# A minibinder at the surface of valine–tRNA ligase

The target was valine–tRNA ligase from Gammaproteobacteria.

Target sequence: MKRLEGYRNFCNKLWNASRFVLMNTEDQDCGFNGGEMTLSLADRWILAEFNQTIKAYREALDSFRFDIAAGILYEFTWNQFCDWYLELTKPVMNGGTEAELRGTRHTLVTVLEGLLRLAHPIIPFITETIWQRVKVLCGITADTIMLQPFPQYDASQVDEAALADTEWLKQAIVAVRNIRAEMNIAPGKPLELLLRGCSADAERRVNENRGFLQTLARLESITVLPADDKGPVSVTKIIDAQSC

Starting binder: DNFPDDLYEAVEDNIDKMEEYVFEYYKVKKKGPKADKKELKYYLEKYIEVEKASSKKLEKVFDKYFFN

This is the structural model for those sequences.
Amino acid sequence: MKRLEGYRNFCNKLWNASRFVLMNTEDQDCGFNGGEMTLSLADRWILAEFNQTIKAYREALDSFRFDIAAGILYEFTWNQFCDWYLELTKPVMNGGTEAELRGTRHTLVTVLEGLLRLAHPIIPFITETIWQRVKVLCGITADTIMLQPFPQYDASQVDEAALADTEWLKQAIVAVRNIRAEMNIAPGKPLELLLRGCSADAERRVNENRGFLQTLARLESITVLPADDKGPVSVTKIIDAQSC
Amino acid sequence: DNFPDDLYEAVEDNIDKMEEYVFEYYKVKKKGPKADKKELKYYLEKYIEVEKASSKKLEKVFDKYFFN
């Protein structure tokens, strides 16, 4: 057998992620020369998630469980970085302030550079090749990724609030997607979402995450209605947000 | 996307050597301050030789998929 199918899929996924990062960060201000940075919820979340991934990955390597270590990197890269984080960057990329753009670009580059170092022992050619482009953005002068310190878990960068807030956001997006499927509505069709019965906390979370919700759930608008309002007669969907 | 297949083809002759040198390097480096500096230098130099031998092909594959 030439190579394991899992490694081929991981290389392809890592390449697609790297291309997205480089296309959105090359020749851009990524915050490595100073300047104000504002990190989005998604930025804080992925940094915290990556920090936990480093911990789990190093534990697997220390136990000589290379199959588990590769699975940990695969799960982070595919499910967290590509499927969620790269999509969650799009509201900032399309409408963020300079500080927000700088913060998200900085996060993209920082996480990718660290991910390449974690993966280098397993897939050395692809990671070295990509890293040679990424190092320029970070101002790294080392000749090879092999010379870089291996990423370490940092207990001071635990961010349980970002993890919890992002879990809520993921569940809200999935809930809207499930409603689309139940109603047989195409995933790409923009919809107007009408919410009735929101608690004050639910309304706050919707307002704080409006850009993420609209982008990832493909919503044209989100309107919070009074509890007794039946809403207009239209193709819009009204859901009871008490459980949200 | 054929990027991983093209990458593998570009380095196929050297991949076993590269994997060996990388594995041995990290195995020695894991010993921390007790790591034999001559062994680290040896495997680093061998890694660099293999990487340089592949670098033009790798750059070509990267450019093919990044700019197109």

Every structure and binding outcome here was computed, and none was measured.

## The binder's ends and third helix

The first design carried the binder mutations P4I and F66Y. Pro4 had rested against target Arg8, Cys11 and Asn12, and Phe66 against target Trp15, Arg19, Leu22 and Met23. The prediction flagged a possible affinity gain, and this design became the baseline. Ile4 also reached target Leu4, while Tyr66 kept the ring's contacts and hydrogen-bonded to target Glu26. A hydroxyl plausibly suited this hydrophobic patch's polar rim, though neither mutation was isolated.

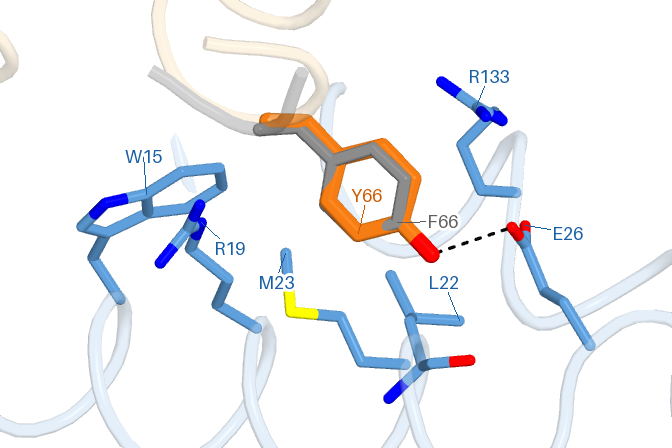
F66Y beside target Trp15, Arg19 and Glu26, with the old side chain gray, the new orange and the target blue. Throughout, dashed lines are the polar contacts of just the one model drawn; the text follows the consensus of the predictions, so the two can differ.

L44T and Y47H altered a leucine touching target Met146 and Leu147 and a tyrosine hydrogen-bonded to target His120 and Glu128. For this pair, predicted binding got far worse. Thr44 only grazed its partners, and neither His47 nor binder Tyr26 bonded to target His120. The shorter side chains probably lacked reach.

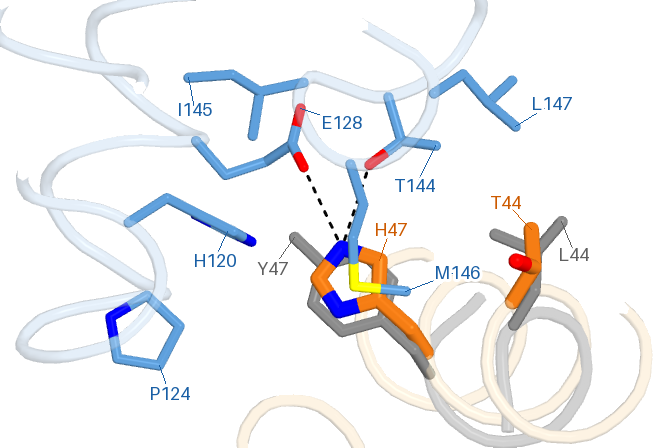
Y47H and L44T near target His120, Glu128, Met146 and Leu147.

## Along the first helix and beyond

E12L replaced a glutamate with no steady target contact. The variant was predicted to bind about as well as the baseline and was not kept. Leu12 met target Met1, perhaps too flexible a partner to matter.

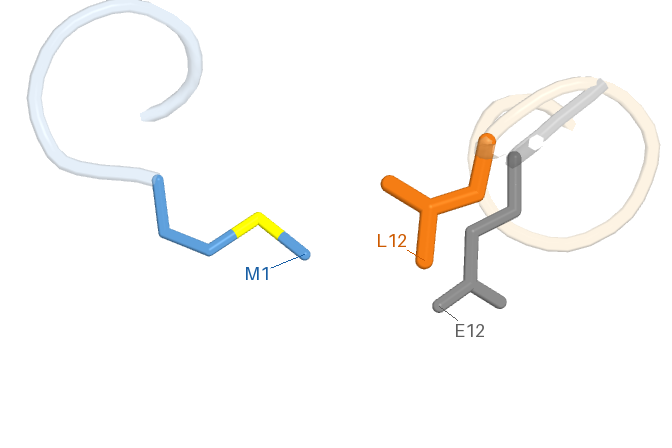
E12L beside target Met1.

I4G removed a side chain lying against target Leu4, Arg8, Cys11 and Asn12. With glycine in place, computed binding stayed roughly level, and the baseline kept Ile4. The Gly4 backbone hydrogen-bonded to target Asn12 and binder Leu7 reached target Cys11, suggesting that bulk here was dispensable.

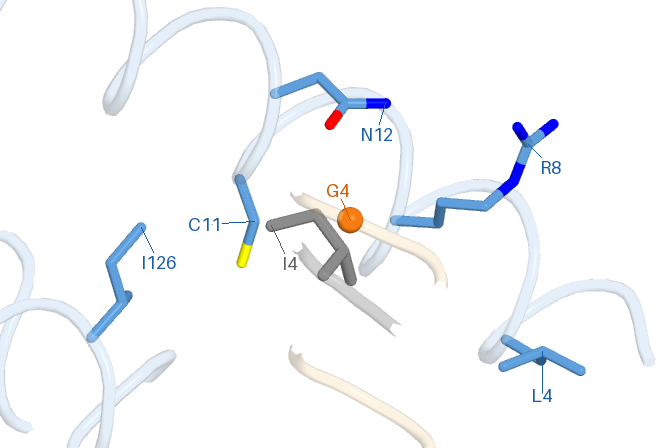
I4G among target Leu4, Arg8, Cys11 and Asn12.

Y8F, N14L, D63E and Y66K came together. Tyr8 had touched target Met1 and Leu4, Asn14 had grazed target Phe125, Asp63 had paired with target Arg133, and Tyr66 had covered the target's Trp15 patch. The predicted verdict was a large loss. Phe8 shifted to target Tyr7 and Arg8, and the other three held no steady contact. Lysine probably made a poor substitute for a ring beside the target's positive Arg19.

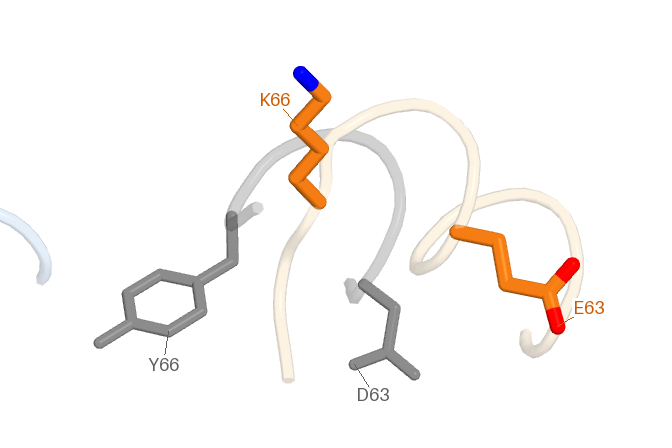
Y66K and D63E, with the old binder laid onto the new pose and no target residue close enough to draw.

Y8M exchanged the ring against target Met1 and Leu4 for a flexible chain. The prediction indicated little change in affinity, and Tyr8 stayed. Met8 touched target Leu4 and Glu5, apparently an adequate trade.

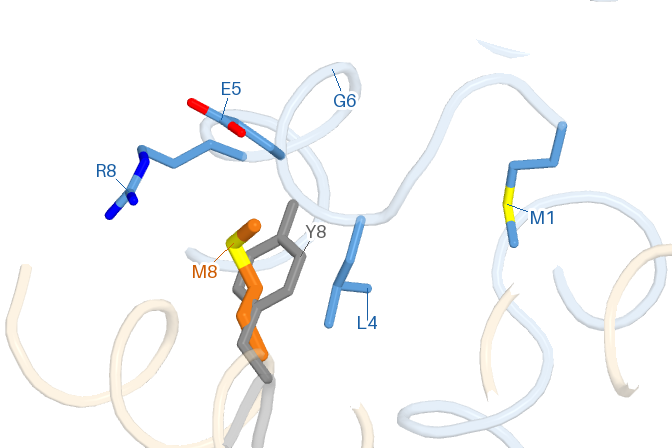
Y8M near target Met1, Leu4 and Glu5.

## Target Arg133 and the hydrophobic patches

E59D shortened an acidic residue that had no steady target contact. Here, predicted binding got better, and the mutation joined the baseline. Asp59 formed a salt bridge with target Arg133. Since the charge was unchanged, the shorter, less mobile side chain probably positioned it better.

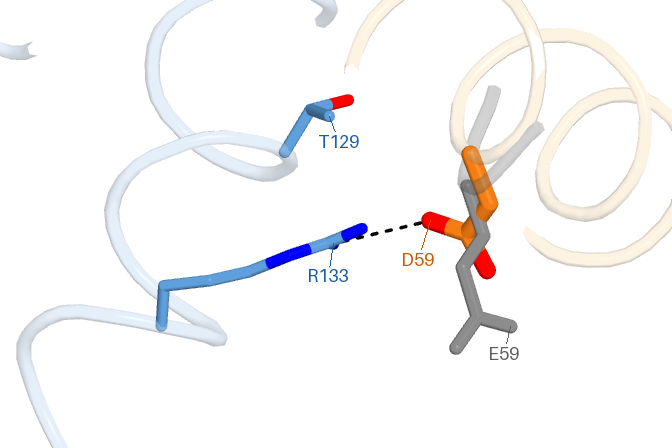
E59D beside target Thr129 and Arg133.

The next design combined I4D, M18I, V22A and Y66F. Ile4 had lain by target Cys11, Met18 on target Pro124 and Phe125, and Val22 on target Pro121, Pro124 and Met146, while Tyr66 had bonded to target Glu26. The variant was modelled as a far worse binder than the baseline. Asp4 hydrogen-bonded to target Asn12, but Ile18 kept only target Phe125, Ala22 kept only target Pro124, and Phe66 lost target Glu26. Thinner packing at several sites likely added up.

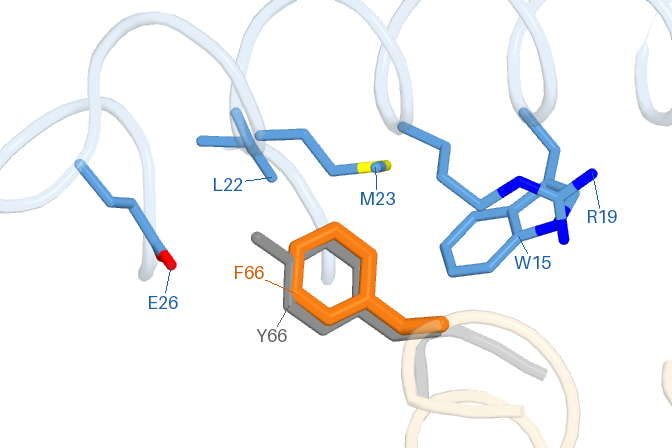
Y66F against target Trp15, Arg19, Leu22 and Glu26.

F3Y, Y47N, F62Y and N68W followed. Phe3 and Phe62 had both touched target Trp15, Tyr47 had bonded to target His120 and Glu128, and Asn68 had brushed target Arg19. With these in place, predicted binding fell steeply. The binder sat differently, with Asn47 bonded to the backbone of target Pro121 and the other three lacking steady contact. The rearrangement obscured which mutation was responsible.

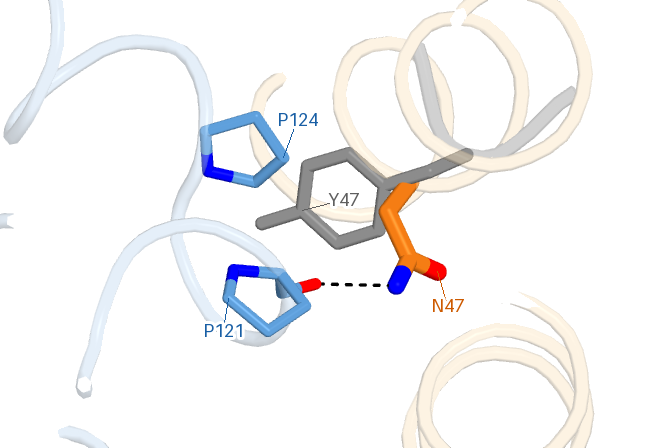
Y47N near target Pro121 and Pro124, with the old binder laid onto the new pose.

M18F and Y66F changed the methionine on target Pro124 and Phe125 and the tyrosine bonded to target Glu26. The computed verdict was a loss. Phe18 touched only target Phe125, and Phe66 kept its hydrophobic partners but lacked the hydroxyl's bond. Either change could have contributed.

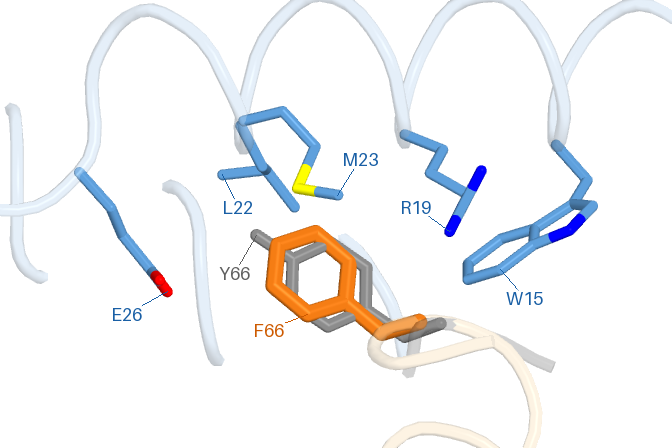
Y66F beside target Trp15, Met23 and Glu26.

## Around target Phe125

L7F, V11I, I15K and K29R were made together. Leu7 had touched target Ile126, Val11 target Phe125, and Ile15 target Met1, Leu4 and Phe125, while Lys29 had bonded to the backbone of target Gln148. The prediction flagged a possible affinity gain, and all four entered the baseline. Phe7 spanned target Phe125 and Ile126, Ile11 stayed on target Phe125, Lys15 formed a salt bridge with target Glu5, and Arg29 added a bond to the backbone of target Met146. Fuller packing and the new charge pair were plausible contributors.

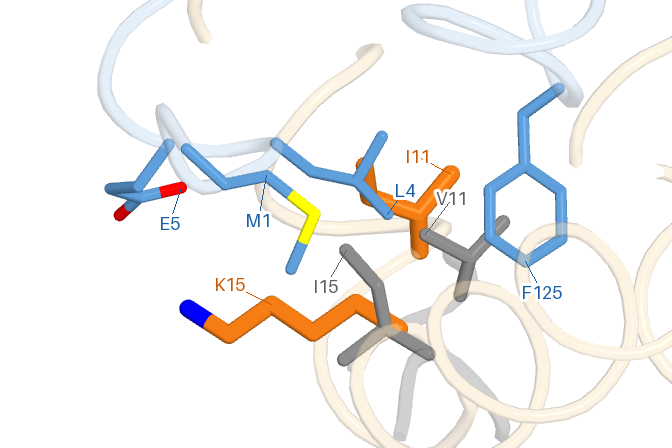
I15K and V11I near target Leu4, Glu5 and Phe125.

M18F alone then replaced the methionine against target Pro124 and Phe125. In this case, predicted binding got far worse. The binder adopted another pose, with Phe18 against the target's Phe66. A rigid ring probably could not fit where flexible methionine had.

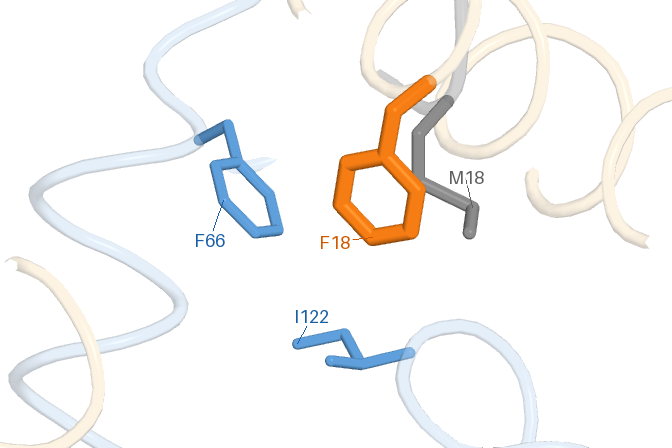
M18F near target Phe66 and Ile122, with the old binder laid onto the new pose.

L58F and F62I altered a leucine on target Phe125 and a ring among target Trp15, Leu22, Thr129, Ile130 and Arg133. The variant was predicted to be a much poorer binder than the baseline. Phe58 kept its partner, but Ile62 reached only target Trp15 and Thr129, and both salt bridges to target Arg133 disappeared. Isoleucine may have underfilled the pocket, though its effect was not isolated.

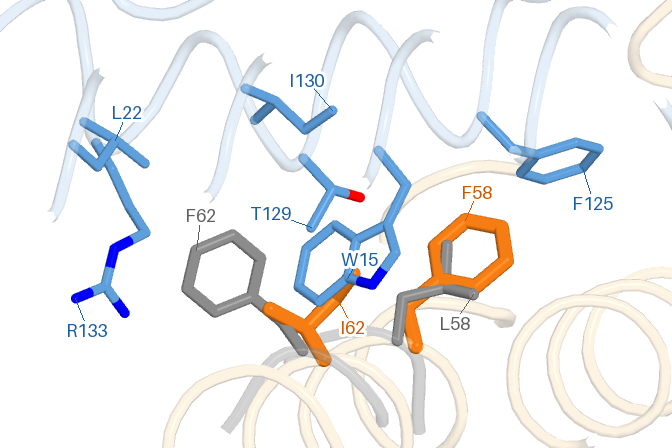
F62I and L58F among target Trp15, Phe125, Thr129 and Arg133.

I4D, F7L, M18F and D59E changed residues that had contacted, respectively, target Cys11, Ile126, Pro124 and Arg133, among others. With all four in place, computed binding fell sharply. No reliable pose emerged, so contacts could not explain the result.

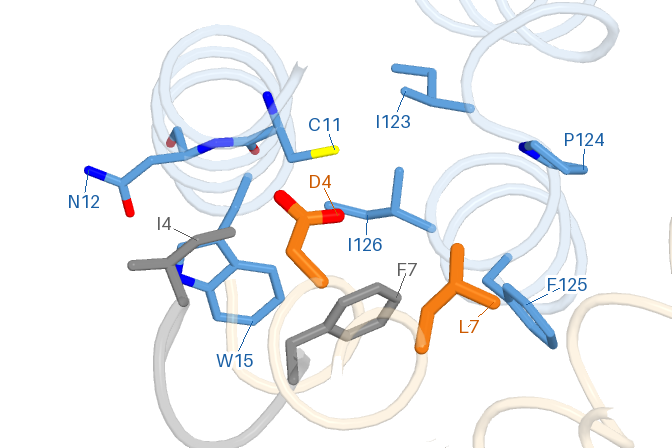
I4D and F7L near target Cys11, Asn12, Phe125 and Ile126, with the variant laid onto the earlier design's pose.

## The flanks of the interface

Y65R replaced a ring lying on target Trp15. The predicted verdict was a loss. Arg65 kept that contact and its backbone bond to target Arg19, but binder Asp59 lost its salt bridge. An added positive charge may have suited this arginine-bearing surface poorly.

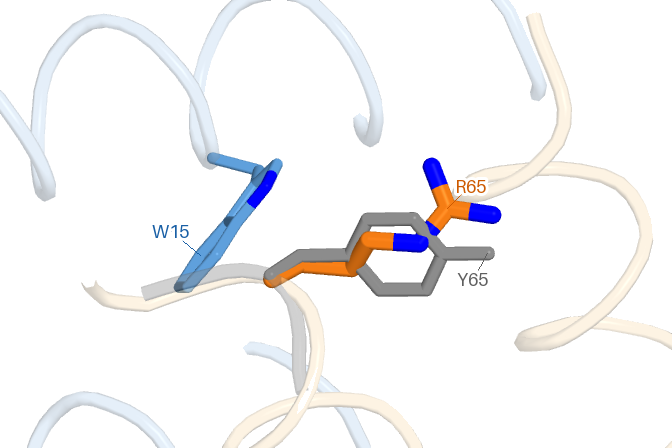
Y65R beside target Trp15.

I4L and I11N changed one isoleucine against target Arg8, Cys11 and Asn12 and another against target Phe125. The prediction flagged a possible affinity loss. Both replacements kept those partners, but binder Tyr8 lost its hydrogen bonds to the target backbone. Since position 4 had tolerated glycine, polar Asn11 against a hydrophobic ring was the likelier cause.

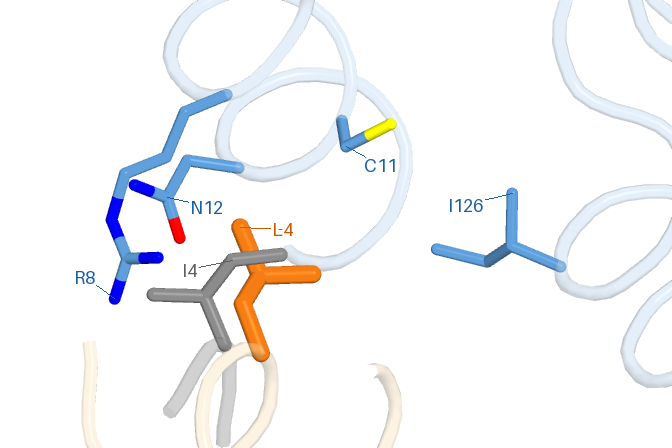
I4L near target Arg8, Cys11 and Asn12.

R29K reverted the arginine bonded to the backbone of target Met146 and Gln148. As for predicted binding, it stayed about where it was, and Arg29 was retained. Lys29 bonded only to target Gln148, suggesting that the earlier four-mutation gain owed little to K29R.

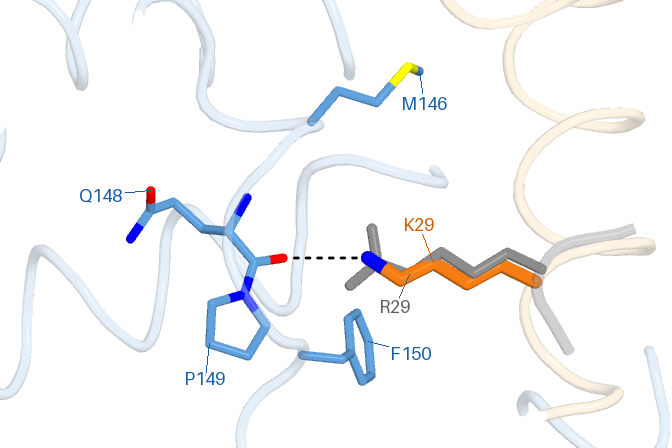
R29K beside target Met146 and Gln148.

V22L and Y66F altered the valine on target Pro121, Pro124 and Met146 and the tyrosine bonded to target Glu26. The variant was modelled as a far weaker binder than the baseline. Binder Leu22 lost target Pro121, Phe66 lost target Glu26, and Tyr26 lost its bond to target His120. Leucine may have crowded the site, compounding the missing hydroxyl.

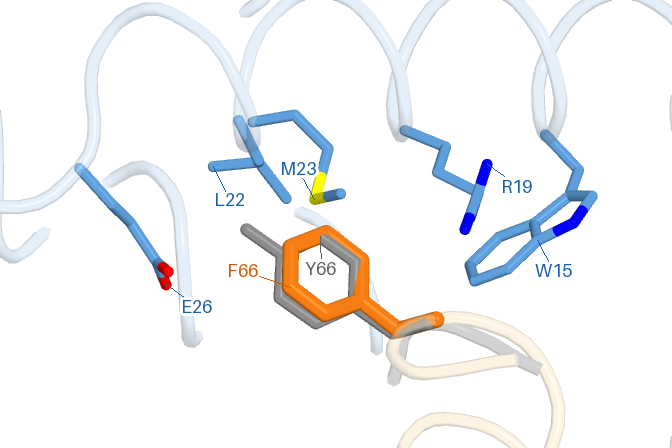
Y66F among target Trp15, Arg19, Met23 and Glu26.

## The whole interface

The best design carried P4I, L7F, V11I, I15K, K29R, E59D and F66Y, and was predicted to bind far better than the start, with a confidently modelled interface.

Final binder: DNFIDDFYEAIEDNKDKMEEYVFEYYKVRKKGPKADKKELKYYLEKYIEVEKASSKKLDKVFDKYYFN

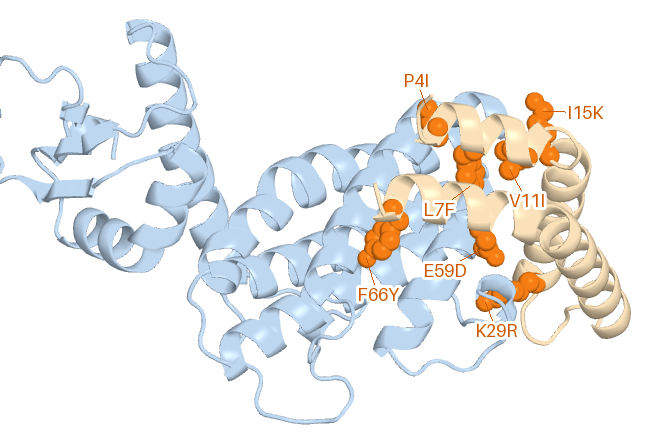
The final complex, with the target pale blue, the binder pale orange and side chains differing from the start as orange spheres.

The predictions favored hydrophobic cover for target Pro121, Pro124, Phe125 and Ile126, supplied by binder Phe7, Ile11, flexible Met18 and compact Val22. They favored aromatic rings at binder positions 3, 62, 65 and 66 around target Trp15, and tyrosines at 47 and 66 that could both pack and hydrogen-bond. Complementary charges completed the interface, with binder Asp59 and Asp63 facing target Arg133 and binder Lys15 facing target Glu5. Single mutations supported Met18, Asp59 and Tyr65, while the other preferences rested on combined changes.

Binder positions 4, 8, 12 and 29 tolerated the single replacements tried. The predictions argued against phenylalanine at 18 and arginine at 65 and, less directly, against a polar residue at 11, resizing Val22, shrinking the side chains at 44, 47 or 62, or removing the hydroxyl of Tyr66.